User: Which surface does this antibody Fv cover on the Hpt domain-containing protein from Desulfovibrio?

Target: MHEPITTAWMEEMTVKRPALVARMFAVFLEEEPKRLEAVRKALADGDAETLRFLAHSLKGASAALGAEILRGHCLALEQAAGSGDLTTAPACLLDLERELDRVFGFMRGHLDRAATA

Starting Fv: VH: DVQLQESGPSLVKPSQTLSLTCSVTGDSGFLFFGSWIRKFPGNRLEYMGYVFFSEHTEYNPSLKSRISITRDTSKNQYYLDLNSVTTEDTATYYCANILIDYWGQGTLVTVSA VL: DIVLTQSPATLSVTPGNSVSLSCRASQSINNYVHWYQQKSHESPRLLIKAASKLDSGIPSRFSGSGSGTDFTLSINSVETEDFGMYFCQQDNNELLTFGGGTKLEIK

The predicted pose of the binder on its target:
């Protein structure tokens, strides 16, 4: 598990839909920080139902973008919220935040290279 | 394996809304969001737009005032609504995944009085 | 919008002969062109991606070349199963577009 987005996903998508990849990354970079803030609030409020829903949504986004490490952290948070076990959720969120930052950096790097091509 | 299947009416009257469903089956979580493409008589293909997992959409500018693409993740479905149709909207409609390498079977929709 | 102009509109060929199909873009699209085949009563099938890369399972008699604005799909020793429509498609900007198609038919 090295790259934030798998090489297989990147190769297939950039060959077939390079302009779409740039649009998908731009949308992700704009919208997912807002979802993360909502995740933080749901955890702080002890709102397990909202937390589960948001984690599930980000898990789906991660799967769609080939972000398999991030998907795994989203699943862990979703499971903690779904079982009502909010004592492990803070650690899950820390792991998720760390990986999401790696994904953001990867996407920004890709967009910078696409802009100079 | 991923399979896409279009469903909806084959005949729509002018000025009505054309509504189609794409049903997705198989192991395709990240392939679930997708596109609508149509083929006119005379073999011209037109990309209509897509819906993304975040409900973000982008539409062909020529259709932007009339088109809506939505999804229901609980049903593994996404939908096309095209408002105010005319006979010029007669076409075979395809749903396809975001990579446009999985296509539905296609459904012919005729717009006629 | 990027316009893709395919020529010829119809190409008649005897099986066993080789053909080339042209796709010309109204502006440079680097190598972001893909080729699809559509047989009667079937959905389009991806053949070539990024101008020259065969998709998985596509016979080696198909090949693609070109960059910038001029692209070619070549079929060496056409087989009877190859007859149908061929479309080029580009994804160099936000609006994905297709060419008008070339019909490959038996001579």
């Amino acid at each position: 598990m090295h790259e934030p987005i798998t090489t297989a996903w990147m190769e297939e998508m950039t060959v077939k839909r390079p302009a779409l990849v740039a649009r998908m990354f731009a949308v992700f970079l704009e919208e997912e920080p807002k979802r993360l803030e909502a995740v933080r609030k749901a955890l702080a409020d002890g709102d397990a139902e909202t937390l589960r829903f948001l984690a599930h949504s980000l898990k789906g986004a991660s799967a769609a973008l080939g972000a398999e490490i991030l998907r795994g952290h989203c699943l862990a948070l979703e499971q903690a919220a779904g079982s009502g076990d909010l004592t492990t959720a803070p650690a899950c969120l820390l792991d998720l935040e760390r990986e999401l930052d790696r994904v953001f950096g990867f996407m920004r790097g890709h967009l910078d290279r696409a802009a100079t091509a | 394996d991923v399979q896409l299947q279009e469903s909806g009416p084959s005949l729509v009257k002018p000025s009505q809304t054309l509504s189609l469903t794409c049903s997705v089956t198989g192991d395709s979580g990240f392939l679930f969001f997708g596109s609508w493409i149509r083929k006119f008589p005379g073999n011209r293909l037109e990309y209509m737009g897509y819906v993304f997992f975040s409900e973000h959409t982008e539409y062909n500018p020529s259709l932007k005032s009339r088109i809506s693409i939505t999804r229901d993740t609980s049903k593994n479905q996404y939908y096309l609504d095209l408002n105010s149709v005319t006979t010029e909207d007669t076409a075979t409609y395809y749903c396809a995944n975001i990579l446009i390498d999985y296509w539905g079977q296609g459904t012919l929709v005729t717009v006629s009085a | 919008d990027i316009v893709l102009t395919q020529s010829p509109a119809t190409l008649s060929v005897t099986p066993g002969n080789s053909v080339s199909l042209s796709c010309r873009a109204s502006q440079s699209i680097n190598n972001y062109v893909h080729w699809y085949q559509q047989k009667s009563h079937e959905s389009p099938r991806l053949l070539i991606k990024a101008a020259s890369k065969l998709d998985s399972g596509i016979p080696s008699r198909f090949s693609g070349s070109g960059s910038g604005t001029d692209f070619t799909l070549s079929i060496n020793s056409v087989e009877t199963e190859d007859f149908g429509m061929y479309f080029c498609q580009q994804d160099n900007n936000e609006l994905l577009t297709f060419g008008g198609g070339t019909k490959l038919e038996i001579k």

Model: It covers a largely helical face. A hydrophobic patch including L20, M24, V27, F28, A64 and L65 meets heavy-chain aromatic rings, with charged K16, R17, R23 and E31 nearby. Target residues have no prefix, H: and L: mark the heavy and light chains, and numbering is sequential along each chain. However plausible, all structures and binding effects here are computed, not measured.

User: What does H:F52→N do?

Model: It is predicted to weaken binding. The CDR-H2 phenylalanine lies against M24, V27 and L65, and a small polar amide probably cannot replace that hydrophobic surface. The new design has no reliable placement on the target.

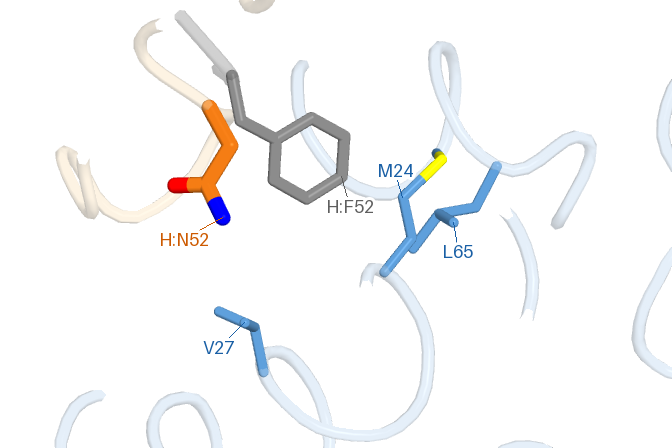
H:F52→N beside M24, V27 and L65, with the old side chain gray, the new one orange and target residues blue. These views use one predicted model apiece and draw its polar contacts as dashes; only those that persist from model to model count as bonds in the text.

User: And H:F52→V?

Model: Predicted affinity is lower than for the starting design, and the binding geometry is again uncertain. Valine is hydrophobic but short, which suggests that this position needs the ring's reach as well.

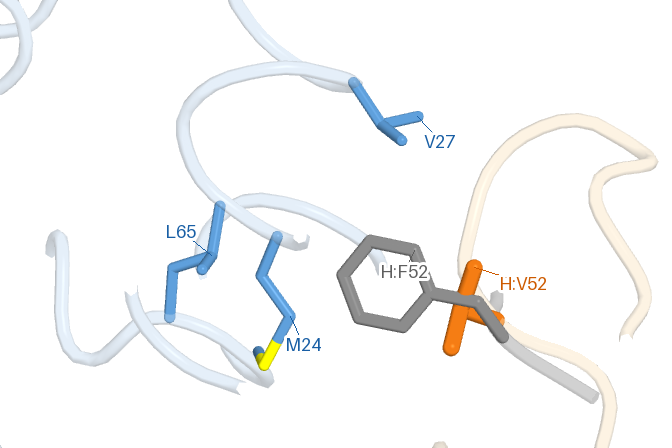
H:F52→V with M24, V27 and L65.

User: What about H:S54→T + H:I100→W + L:E94→R?

Model: Predicted affinity is essentially unchanged, so the starting design stays. H:T54 touches E31 without serine's hydrogen bond, H:W100 only grazes R17, as isoleucine does, and L:R94 still rests against R23. Nearby, some contact shifts from K16 to R17. The individual effects could be small or could cancel.

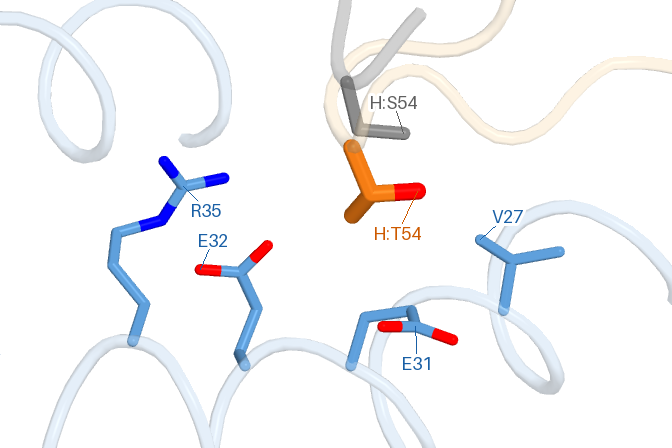
H:S54→T near V27, E31, E32 and R35.

User: How does L:E94→L fare?

Model: The modelled interface improves, making this the best design so far. The CDR-L3 glutamate lies against R23 without forming a salt bridge. Leucine keeps that contact and also reaches A19 and L20, so the site seems to suit a nonpolar side chain.

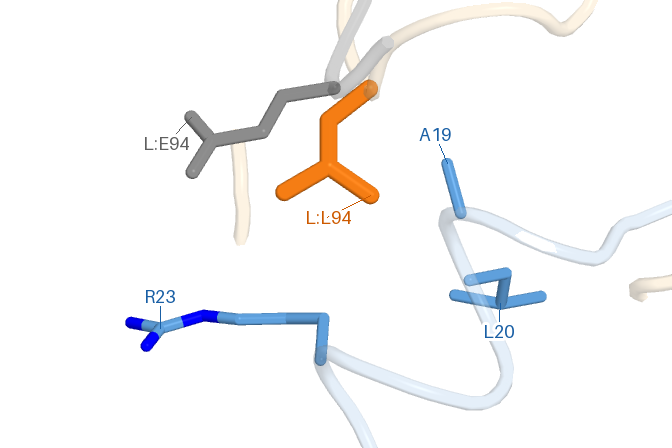
L:E94→L beside A19, L20 and R23.

User: What happens on adding H:F33→W + H:L99→M + L:L96→N?

Model: The modelled interaction gets weaker, and these swaps are dropped. Beforehand, H:F33 meets M24 and A64, L:L96 touches R17, and H:L99 fits against E12, M13 and K16. Larger or more polar replacements may disturb that fit, but the new arrangement is uncertain and no single swap can be blamed.

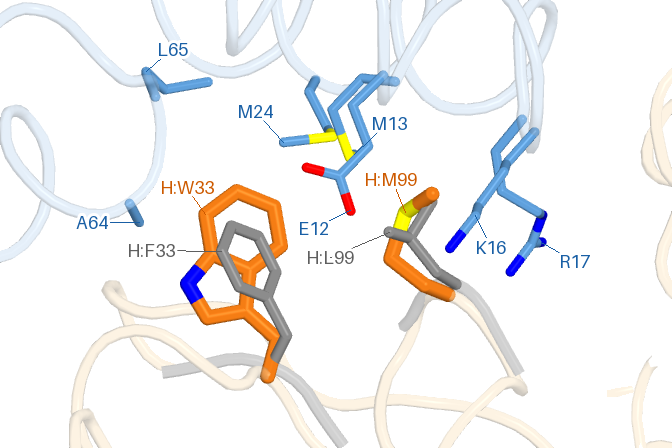
H:L99→M + H:F33→W among E12, M13, K16, R17, M24, A64 and L65.

User: What does H:E58→D do?

Model: Predicted affinity is much higher, and the swap joins L:L94 in the best design so far. Both acids form a salt bridge from CDR-H2 to R23. With aspartate, H:H56 also meets R23, H:I98 meets M13, and H:F33 moves from M24 and A64 to L20. The shorter side chain may seat the loops better, though the contacts do not fully explain so large a gain.

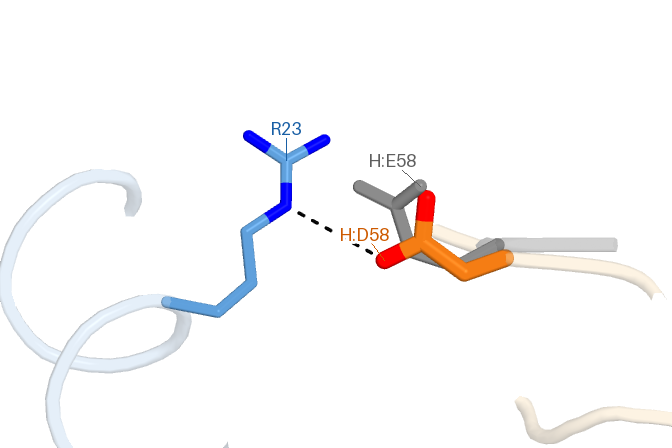
H:E58→D next to R23.

User: And L:D91→Y?

Model: The modelled interface deteriorates sharply, so aspartate stays. It touches K16 and R17 from CDR-L3 and pairs with R17's charge. Tyrosine adds contact with P18 but loses the salt bridge, while H:I98 parts from M13 and M24. The bulky ring plausibly shifts the neighbouring loops.

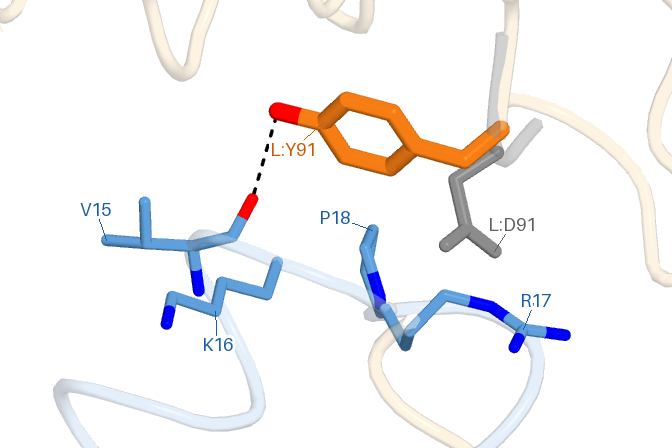
L:D91→Y with V15, K16, R17 and P18.

User: What comes of H:S54→N?

Model: This swap is predicted to weaken binding and is set aside. In the best design so far, serine just skims V27 and R35, and asparagine makes similarly faint contact with V27 and E31. The cost may lie elsewhere, as H:F32 loses G60, H:F33 loses L20 and H:H56 loses R23.

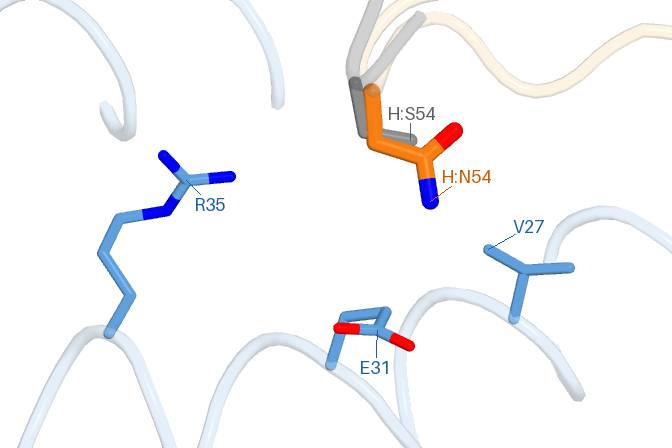
H:S54→N near V27, E31 and R35.

User: How about H:F30→L + L:D91→R + L:L96→V?

Model: Predicted affinity is far lower, and the design, which has no dependable bound structure, is discarded. H:F30 has no consistent contact to lose, but L:D91 and L:L96 both meet R17. A long, positive arginine beside K16 and R17 is a likely liability, although its effect is not isolated.

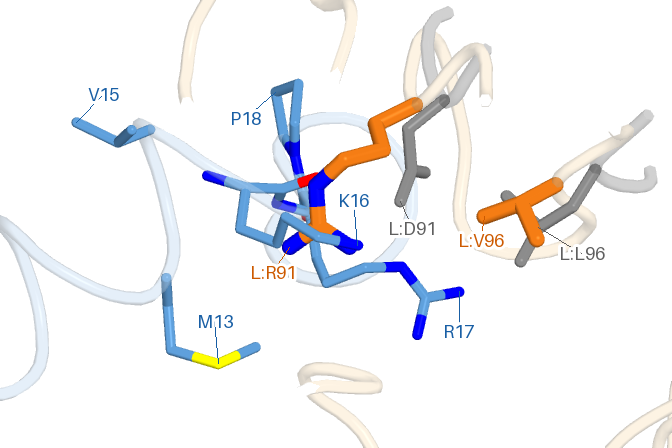
L:D91→R + L:L96→V overlaid on the earlier design's pose, near M13, V15, K16, R17 and P18.

User: What does H:G29→S do?

Model: The modelled interaction gets stronger, and the swap is carried forward. Glycine in CDR-H1 makes no lasting contact, whereas serine rests against A63. It may add a little contact surface or restrain a flexible loop.

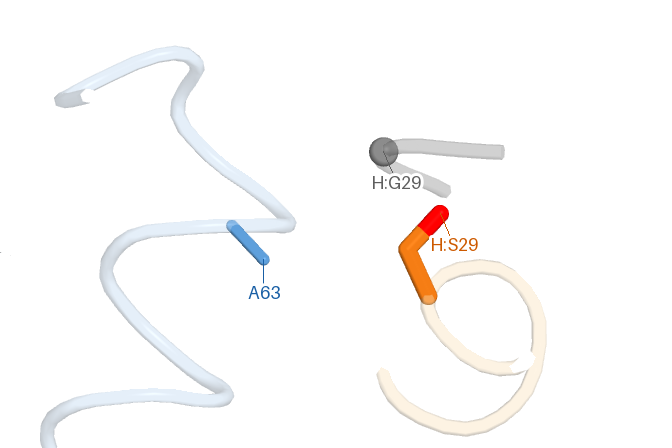
H:G29→S beside A63, with the old binder overlaid on the new pose.

User: And H:F32→H + H:S54→N + H:L99→I?

Model: The modelled interface deteriorates, leaving the best design so far unchanged. H:H32 meets A64 instead of G60. H:N54 hydrogen-bonds to E31, E32 and R35, where serine bonds only to E31. However, H:I99 lacks leucine's backbone hydrogen bond to K16, L:D91 loses a salt bridge to K16, and H:H56 loses a hydrogen bond to R23. Those losses may outweigh the gains.

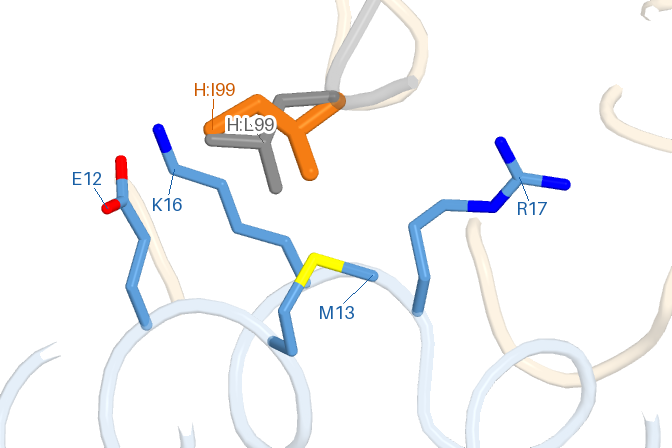
H:L99→I with E12, M13, K16 and R17.

User: What about H:F32→H + H:S54→N + L:D91→G?

Model: Together they are predicted to strengthen binding, and all three enter the best design so far. H:H32 trades G60 for A63 and A64, H:N54 bonds to E31, E32 and R35, and H:F33 returns to M24 and A64. L:G91 gives up salt bridges to K16 and R17 and hardly reaches the target, perhaps leaving room for the other loops to settle. This design also differs from the previous one in keeping H:L99, so glycine cannot take sole credit.

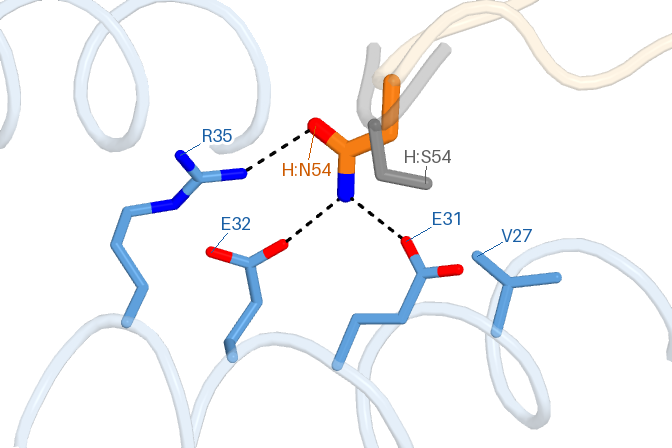
H:S54→N among V27, E31, E32 and R35.

User: How does L:Y32→E fare?

Model: The modelled interaction stays about as strong, and tyrosine is retained. Its CDR-L1 ring covers V15 and P18, while glutamate only brushes P18. L:H34 picks up contact with V15, which may compensate.

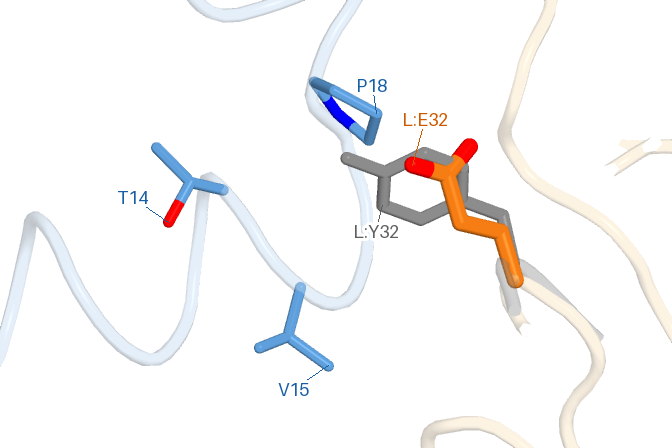
L:Y32→E near T14, V15 and P18.

User: What happens with L:G91→Q?

Model: Predicted affinity is much lower, so glycine stays. Glutamine adds a hydrogen bond to the K16 backbone, but H:L99 loses its own backbone bond to K16, H:I98 loses M13 and H:F52 loses L20. As with tyrosine and possibly arginine, a larger side chain here seems to disrupt its surroundings.

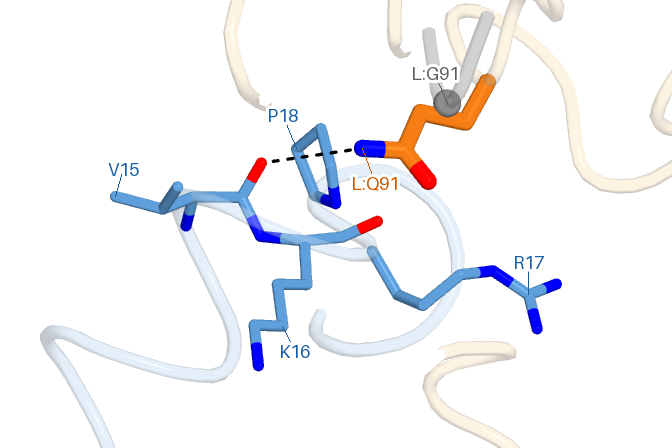
L:G91→Q beside V15, K16, R17 and P18.

User: And H:I100→W?

Model: The modelled interaction gets far weaker, and the swap is dropped. In CDR-H3, isoleucine scarcely reaches K16 and tryptophan scarcely reaches R17. Yet hydrogen bonds from L:Y36 to K16 and from H:N54 to E31 disappear, suggesting that the bulk shifts the wider interface. The earlier combination containing this swap shows no net change, so the cost appears to depend on context.

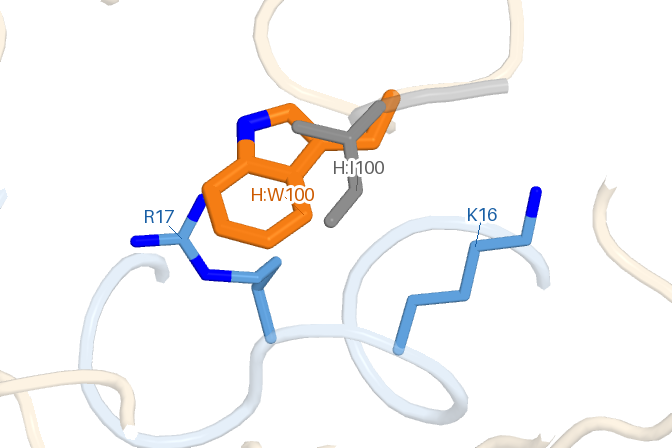
H:I100→W with K16 and R17.

User: Which design is best overall?

Model: It is H:G29→S + H:F32→H + H:S54→N + H:E58→D + L:D91→G + L:E94→L. Its predicted affinity is far higher than the starting design's, and its interface is modelled with confidence.

Final Fv: VH: DVQLQESGPSLVKPSQTLSLTCSVTGDSSFLHFGSWIRKFPGNRLEYMGYVFFNEHTDYNPSLKSRISITRDTSKNQYYLDLNSVTTEDTATYYCANILIDYWGQGTLVTVSA VL: DIVLTQSPATLSVTPGNSVSLSCRASQSINNYVHWYQQKSHESPRLLIKAASKLDSGIPSRFSGSGSGTDFTLSINSVETEDFGMYFCQQGNNLLLTFGGGTKLEIK

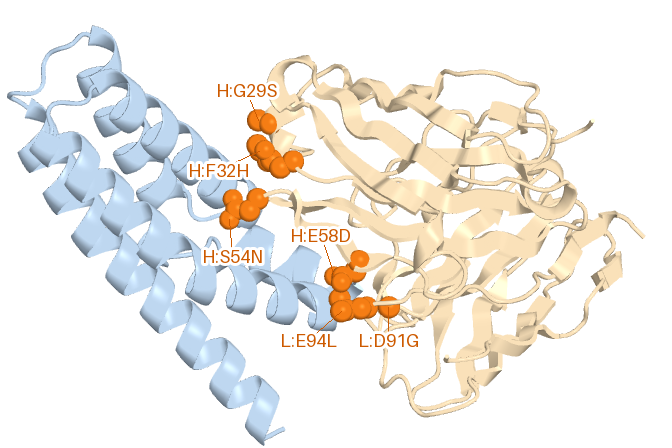
The whole final complex, with the target pale blue, the binder pale orange and side chains that differ from the start as orange spheres.

User: What does this target want from a binder?

Model: The predictions favor aromatic rings over the hydrophobic patch, especially H:F52, alongside H:F33, H:Y50 and H:F53. Aliphatic H:I98 and H:L99 cover M13 and make backbone hydrogen bonds to R17 and K16, while nonpolar L:L94 covers A19 and L20. R23 is best matched by the short acid H:D58. Serine is preferred to glycine at H:29, although its A63 contact is not evident in the final interface. H:H32, hydrogen-bonding H:N54 and tiny L:G91 are favored as a set.

The predictions argue against shrinking H:F52, introducing H:N54 alone, or putting large side chains at L:91 or, in the final design, H:100. Near K16 and R17, preserving the surrounding fit appears to matter more than adding a contact.